Engineer: The target is a RelE/ParE family toxin of a type II toxin-antitoxin system, from the Rhizobium/Agrobacterium group: MIVIIKPAARSDILRQVDYYGGIGLRDIGERFLVSVQSSIDVLTTAPLGGSPRYFADEELLGLRSWPVKSFEAFRIYYIPQDDRLIVVRVLHGRRDVEGIFDEDPDADH

Here is the starting antibody Fv, with each chain numbered sequentially: VH: EVQLVESGGGLVKPGGSLRLSCAASGFTFSNHHMNWVRQAPGKGLEWVGRILTKYAGGPTDYAAPVKGRFTISRDDSKNTLYLQMNSLKSEDTAVYYCTTFPNALIDDSDSDYWGQGTLVTVSS VL: QSVLTQPPSVSGAPGQRVTISCTGSSSNIGGGRRVYWYQQLPGTAPKLIIYGKGKRASGVPDRFSASKSGPSASLAITGLQAEDEADYYCQSRPGSPRGPAVFGTGTKVTVL

Predicted structure:
């Protein structure tokens, strides 16, 4: 199964890693990155394991969420497909997902 | 090359039934939600209904004028979308397109795939 | 089914700018819903020209642009050319999960 990490998800992950580094917790930032990768690896073997998320935006149809191992306040928002798993965002679980997805990173043109 | 090819259109009397097929090739059909869109001669586009992927649970949704009369199904093993039309009315006369709607969150480019359409004529 | 209202026709001379309005409601366009634009040349299937948050589809010239404000969206064509003569449709979904996809009423662009 091919994993596709969208640019916004990559930025989400790196922002959190940089946050830990900036407050002197670089080792925690490294563990966060490893935990995100480990959680994605689990999803490639059980892509329907995440919780379904239902939104009106047609582009979000089929969205699911899965907690980051050892960092369960954070969730991986992803869309499983037949041959690939698309990681859309990695966000703190209390954020407004609909409002966040209106910040489409491809819209800067 | 991506292709969607509709077939099964024709002339049918009011109250009759017809089954349309849409054969897909050149892309991973099972990854796409599929839609039916119709266009009456000289008129605008009208969404008919949709079927989601297996990984979204496979539900169907329909426009109000066709709900209860039309049934969308898919066979991912045959890369084929179906539209079963029952209790046809003269208002159902249209060219019927199968299509994917674009999804910028999934693809780096548009996924705007349309067939050429198949004409359904409902006439006495 | 909700309707997105477009003017039936607009016209312009070659090189001019035309705009096509697409008016919905707070439950669709005004609710932050994405607005897609389709071009349909005579005798052909529709072709996507604008998707996402105003992104041009592959191969669409930069003289096509889109904007959205409140319950309304607009497609602009600058530098109008003869090949732009076509029917244009906006599309959005009304504001419920798995709601219907709604096309606008369509606008015929005539190049004078």
């Amino acid at each position: 199964m091919i994993v596709i990490i969208k640019p916004a998800a990559r930025s989400d992950i790196l922002r959190q890693v940089d946050y830990y580094g900036g407050i002197g917790l670089r080792d925690i930032g490294e563990r966060f990155l490893v935990s995100v990768q480990s959680s994605i690896d689990v999803l490639t073997t059980a892509p329907l394991g995440g919780s379904p998320r239902y939104f009106a935006d047609e582009e979000l149809l089929g969205l699911r969420s899965w907690p980051v191992k050892s960092f369960e306040a954070f969730r991986i928002y992803y869309i499983p497909q037949d041959d690939r798993l698309i990681v859309v965002r990695v966000l703190h679980g209390r954020r407004d997902v609909e409002g966040i997805f209106d910040e489409d990173p491809d819209a800067d043109h | 090359e991506v292709q969607l090819v509709e077939s099964g259109g024709g002339l049918v009397k009011p109250g009759g039934s017809l089954r349309l097929s849409c054969a897909a090739s050149g892309f991973t059909f099972s990854n796409h939600h599929m839609n039916w869109v119709r266009q009456a001669p000289g008129k605008g586009l009208e969404w008919v209904g949709r079927i989601l992927t297996k990984y979204a649970g496979g539900p169907t949704d329909y426009a109000a004028p066709v709900k209860g009369r039309f049934t969308i199904s898919r066979d991912d093993s045959k890369n084929t979308l179906y539209l079963q039309m029952n209790s046809l009315k003269s208002e159902d006369t249209a060219v019927y397109y199968c299509t994917t709607f674009p999804n910028a969150l999934i693809d780096d480019s548009d996924s705007d795939y349309w067939g050429q359409g198949t004409l359904v004529t409902v006439s006495s | 089914q909700s309707v997105l209202t477009q003017p039936p026709s607009v016209s312009g001379a070659p090189g001019q700018r035309v705009t096509i309005s697409c008016t919905g409601s707070s439950s669709n366009i005004g609710g932050g819903r994405r607005v897609y634009w389709y071009q349909q040349l005579p005798g052909t299937a529709p072709k996507l020209i604008i998707y996402g948050k105003g992104k041009r589809a592959s191969g669409v010239p930069d003289r096509f642009s889109a904007s959205k404000s409140g319950p309304s969206a607009s497609l602009a064509i600058t530098g109008l050319q003869a090949e732009d003569e076509a029917d244009y449709y906006c599309q959005s979904r009304p504001g419920s999960p798995r709601g219907p996809a709604v096309f606008g009423t369509g606008t015929k662009v005539t190049v004078l």

Analyst: All structures and binding effects here are computed predictions, not measurements.

Engineer: Does light Pro94→Asp improve recognition of the target?

Analyst: Yes, predicted recognition improves, and this variant becomes the running best. Neither residue makes a steady target contact from this CDR-L3 position, so contacts don't explain the gain.

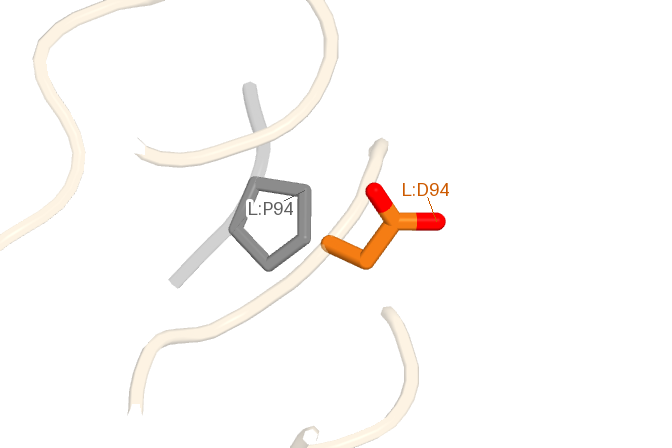
Light Pro94→Asp, with the old side chain gray and the new orange; target residues, blue in close-ups, are too distant to appear. The close-ups each come from a single predicted structure, whose polar contacts are dashed; some don't hold up in repeat predictions, and the text doesn't count them.

Engineer: I'm tempted to drop heavy Asn31→Tyr. Would I miss a better binder?

Analyst: No, drop it; predicted binding declines. In CDR-H1, asparagine hydrogen-bonds with target Gln81, Asp82 and Asp83. Tyrosine rests against target Gln81 and Arg84 but keeps only the Asp83 bond, suggesting that bulk cannot replace this polar network.

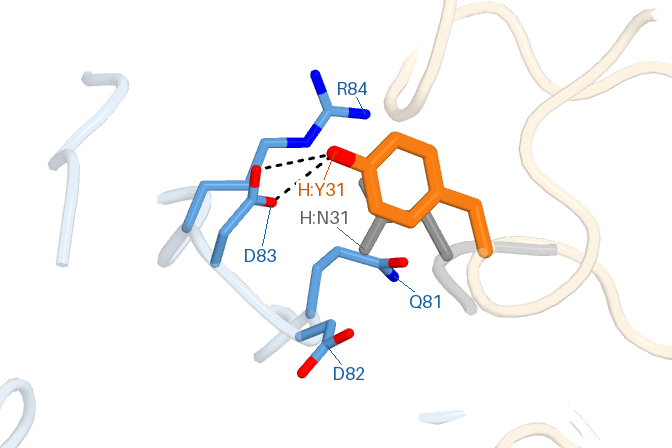
Heavy Asn31→Tyr beside target Gln81, Asp82, Asp83 and Arg84.

Engineer: Is binding preserved with heavy Asp108→Asn?

Analyst: Yes, it's predicted to be essentially preserved, and the running best stands. This CDR-H3 aspartate has no steady target partner, and asparagine only grazes target Lys6, so the charge seems unimportant.

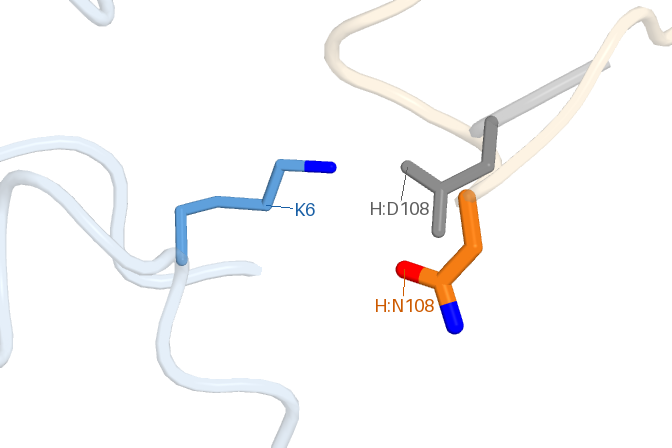
Heavy Asp108→Asn near target Lys6.

Engineer: Do heavy Ala56→Phe and light Arg34→Gly together improve recognition?

Analyst: No, modelled recognition worsens greatly, and the variant cannot be placed reliably on the target. The CDR-H2 alanine only brushes target Gly62, whereas the CDR-L1 arginine forms a salt bridge with target Asp57 and touches Glu59. Lost charge pairing or crowding by phenylalanine could be responsible.

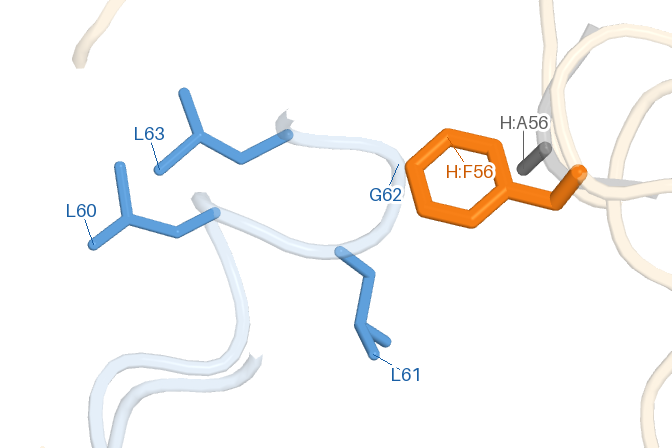
Heavy Ala56→Phe laid onto the earlier pose, with target Leu60, Leu61, Gly62 and Leu63.

Engineer: Would discarding heavy Asn31→Leu cost me a better binder?

Analyst: No, predicted binding falls sharply, with no trustworthy pose. Leucine is close to asparagine in size, but its side chain cannot hydrogen-bond. Together with the tyrosine result, this suggests the target loop around Asp82 prefers a compact polar partner.

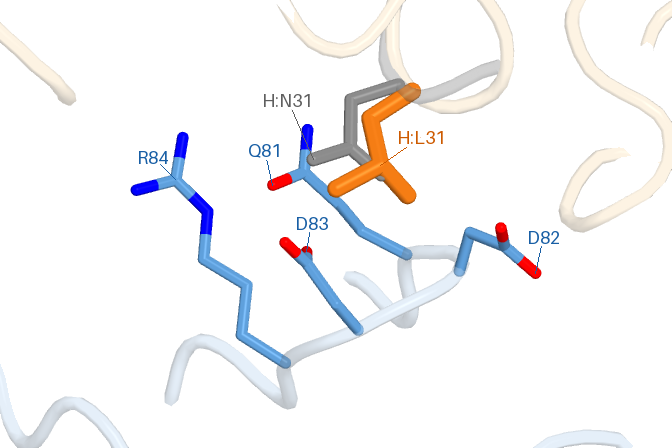
Heavy Asn31→Leu laid onto the earlier pose, with target Gln81 through Arg84.

Engineer: Does binding hold up with light Arg93→Tyr?

Analyst: It holds and improves in the predictions, so the swap joins the running best. Both CDR-L3 residues lie against target Glu58. Nearby, light Arg34 gains a salt bridge to that glutamate while losing its packing against target Asp57, and heavy Leu105 trades target Leu60 for Lys6. The benefit may come from these rearrangements.

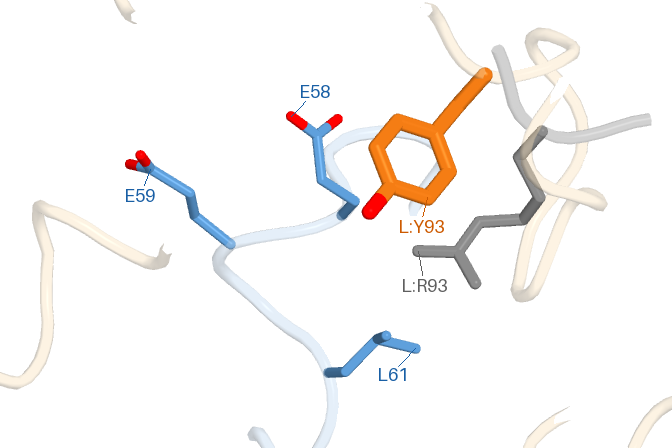
Light Arg93→Tyr with target Glu58, Glu59 and Leu61.

Engineer: Does heavy Ala104→Ser confer better recognition?

Analyst: No, computed recognition worsens. Serine keeps this CDR-H3 position's backbone hydrogen bond to target Glu59 and adds another through its hydroxyl. However, heavy Leu105 loses its packing against target Lys6, as does heavy Ile106 against target Ile79, which may outweigh the extra bond.

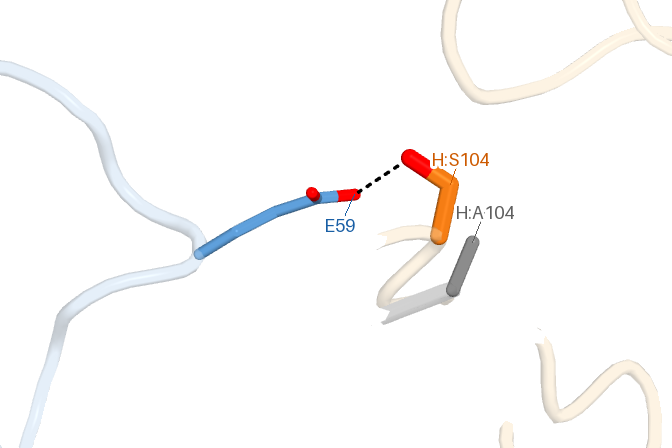
Heavy Ala104→Ser beside target Glu59.

Engineer: If I skip heavy Ser30→Arg plus heavy Ile106→Ala, am I missing a better binder?

Analyst: No, binding is expected to be far weaker. In CDR-H1, arginine replaces a hydrogen bond to target Asp82 with a salt bridge. In CDR-H3, alanine gives up isoleucine's hydrophobic fit against target Ile79 and Ile86. The pose also shifts. Lost packing is a plausible cause, though the pair doesn't isolate it.

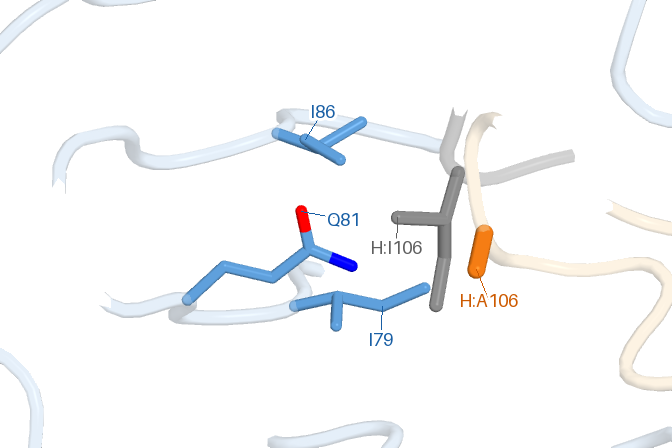
Heavy Ile106→Ala with target Ile79, Gln81 and Ile86.

Engineer: Is binding preserved in the light Gly95→Leu variant?

Analyst: No, predicted binding is greatly reduced. Either residue merely skims target Ala56, so contacts offer no explanation. CDR-L3 may need glycine's backbone freedom here.

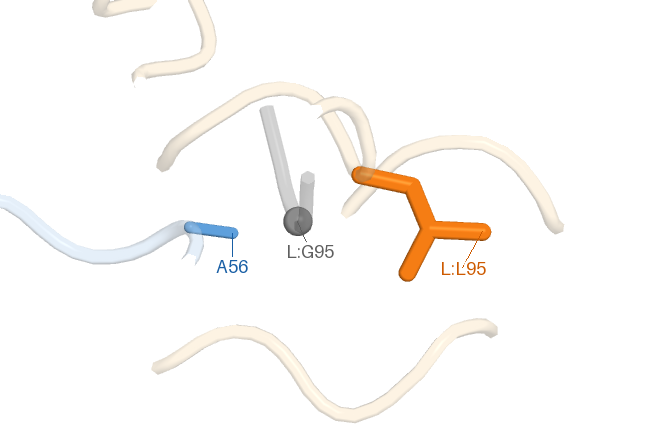
Light Gly95→Leu near target Ala56.

Engineer: Does combining heavy Pro102→Ile with light Gly52→Arg improve recognition?

Analyst: Yes, modelled recognition improves, and both enter the running best. The heavy position, in CDR-H3, has no steady target contact before or after. In CDR-L2, glycine scarcely reaches target Asp106, while arginine forms a salt bridge with target Glu59. Positive charge should suit this acidic patch, but neither swap can take sole credit.

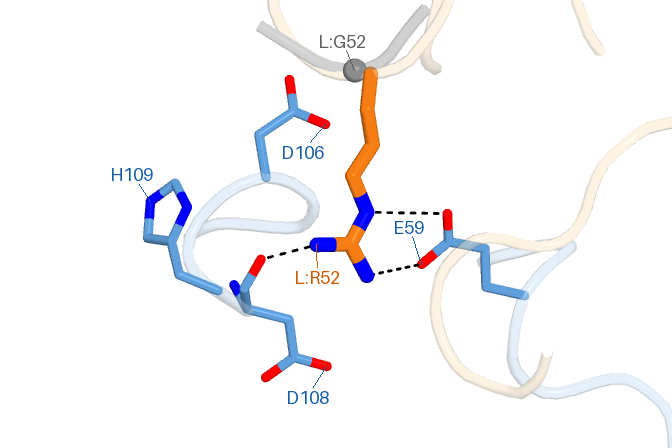
Light Gly52→Arg with target Glu59, Asp106, Asp108 and His109.

Engineer: Would leaving out heavy Ile106→Val forfeit a better binder?

Analyst: No, it's predicted to bind about the same, so isoleucine stays. Valine still nestles against target Ile79 and Ile86 and adds a backbone hydrogen bond to target Arg84. A slightly smaller branched hydrophobe apparently suffices.

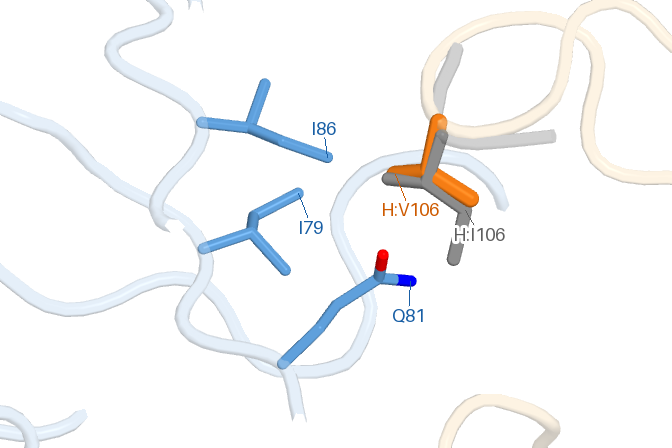
Heavy Ile106→Val with target Ile79, Gln81 and Ile86.

Engineer: Is binding maintained with light Arg33→Lys and light Arg34→Gln?

Analyst: No, computed binding drops steeply. Lysine retains the CDR-L1 contact with target Ala56. In the running best, light Arg34 forms salt bridges with target Asp57, Glu58, Glu59 and Asp106; glutamine instead hydrogen-bonds to the backbone of target Asp102, and the pose moves. Losing that charge is the likelier cause, although the swaps come together.

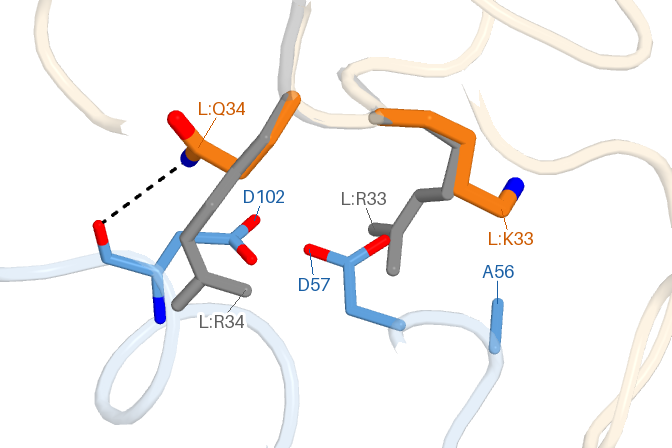
Light Arg33→Lys and Arg34→Gln with target Ala56, Asp57 and Asp102, the old binder laid onto the new pose.

Engineer: Does heavy Leu105→Ser improve recognition?

Analyst: No, predicted recognition is far worse. This CDR-H3 leucine sits against target Glu59 and Val88, its backbone hydrogen-bonding to target Lys6. Serine makes only glancing contacts and the binder shifts, suggesting that nonpolar bulk helps seat the loop.

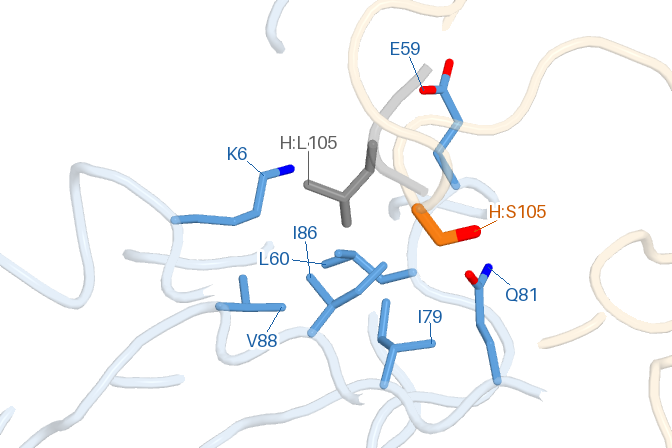
Heavy Leu105→Ser amid target Lys6, Glu59, Ile79, Ile86 and Val88.

Engineer: Suppose I drop light Tyr36→Phe. Do I lose a better binder?

Analyst: No, modelled binding declines. The CDR-L1 tyrosine leans on target Glu58 and hydrogen-bonds to it. Phenylalanine lacks the hydroxyl and just brushes target Asp57 in an altered pose, so that bond probably helps orient the binder.

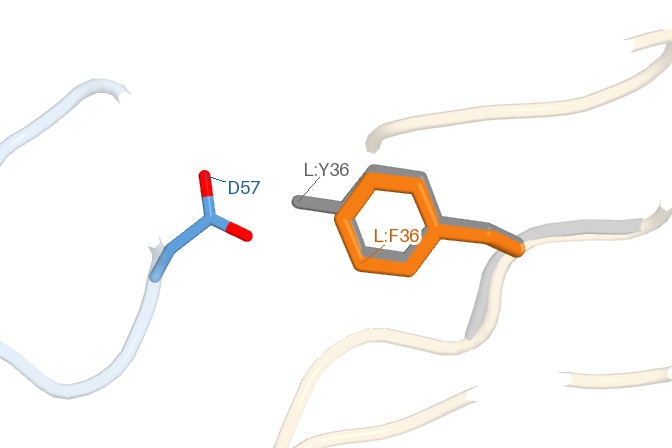
Light Tyr36→Phe with target Asp57, the old binder laid onto the new pose.

Engineer: Is binding preserved with heavy Leu105→Thr?

Analyst: No, it's predicted to be much weaker. Threonine keeps leucine's contacts with target Lys6, Glu59 and Val88, even adding a hydrogen bond to the Glu59 backbone. Yet the pose shifts, heavy Asn103 loses its own bond to that backbone, and heavy Ile106 leaves target Ile86. Like serine, threonine may be too short or polar to hold the loop in place.

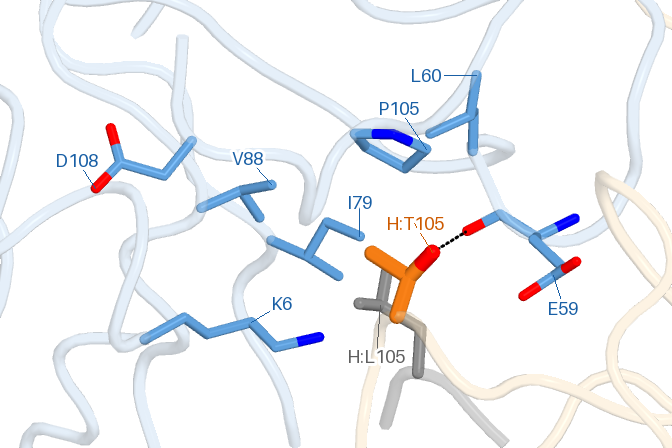
Heavy Leu105→Thr amid target Lys6, Glu59, Leu60, Ile79 and Val88.

Engineer: Which design is best overall?

Analyst: The one carrying light Pro94→Asp, light Arg93→Tyr, light Gly52→Arg and heavy Pro102→Ile, predicted to bind far better than the start, with a confidently modelled interface: VH: EVQLVESGGGLVKPGGSLRLSCAASGFTFSNHHMNWVRQAPGKGLEWVGRILTKYAGGPTDYAAPVKGRFTISRDDSKNTLYLQMNSLKSEDTAVYYCTTFINALIDDSDSDYWGQGTLVTVSS VL: QSVLTQPPSVSGAPGQRVTISCTGSSSNIGGGRRVYWYQQLPGTAPKLIIYRKGKRASGVPDRFSASKSGPSASLAITGLQAEDEADYYCQSYDGSPRGPAVFGTGTKVTVL

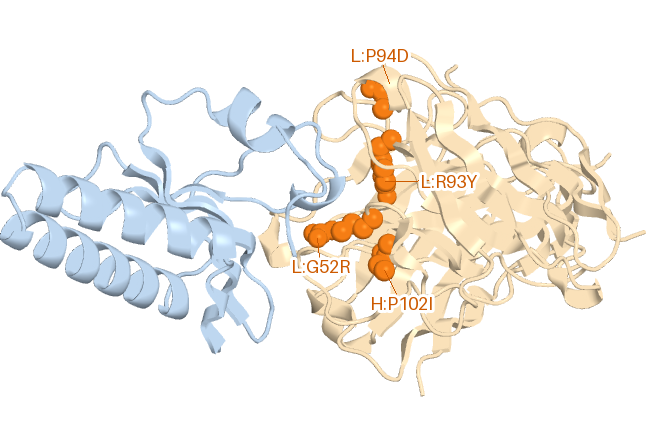
The final complex, target pale blue and binder pale orange, with changed side chains as orange spheres.

Engineer: What does this target want from a binder?

Analyst: The predictions favor positive charge and tyrosines around target Asp57 through Glu59: light Arg34 and Arg52 for salt bridges, light Tyr36 for its hydroxyl, and light Tyr93 for packing. Against target Ile79, Ile86 and Val88, they favor heavy Leu105 and isoleucine or valine at heavy 106. Target Gln81 through Asp83 suits compact, polar heavy Asn31, with heavy Tyr55 alongside. Light Asp94 is favored too, for unclear reasons.

They argue against neutralizing light Arg34 or trimming heavy Ile106 to alanine, though that evidence comes from paired swaps. They also disfavor leucine at light 95, aromatic or nonpolar replacements for heavy Asn31, and small polar residues at heavy 104 or 105, even when these add a hydrogen bond.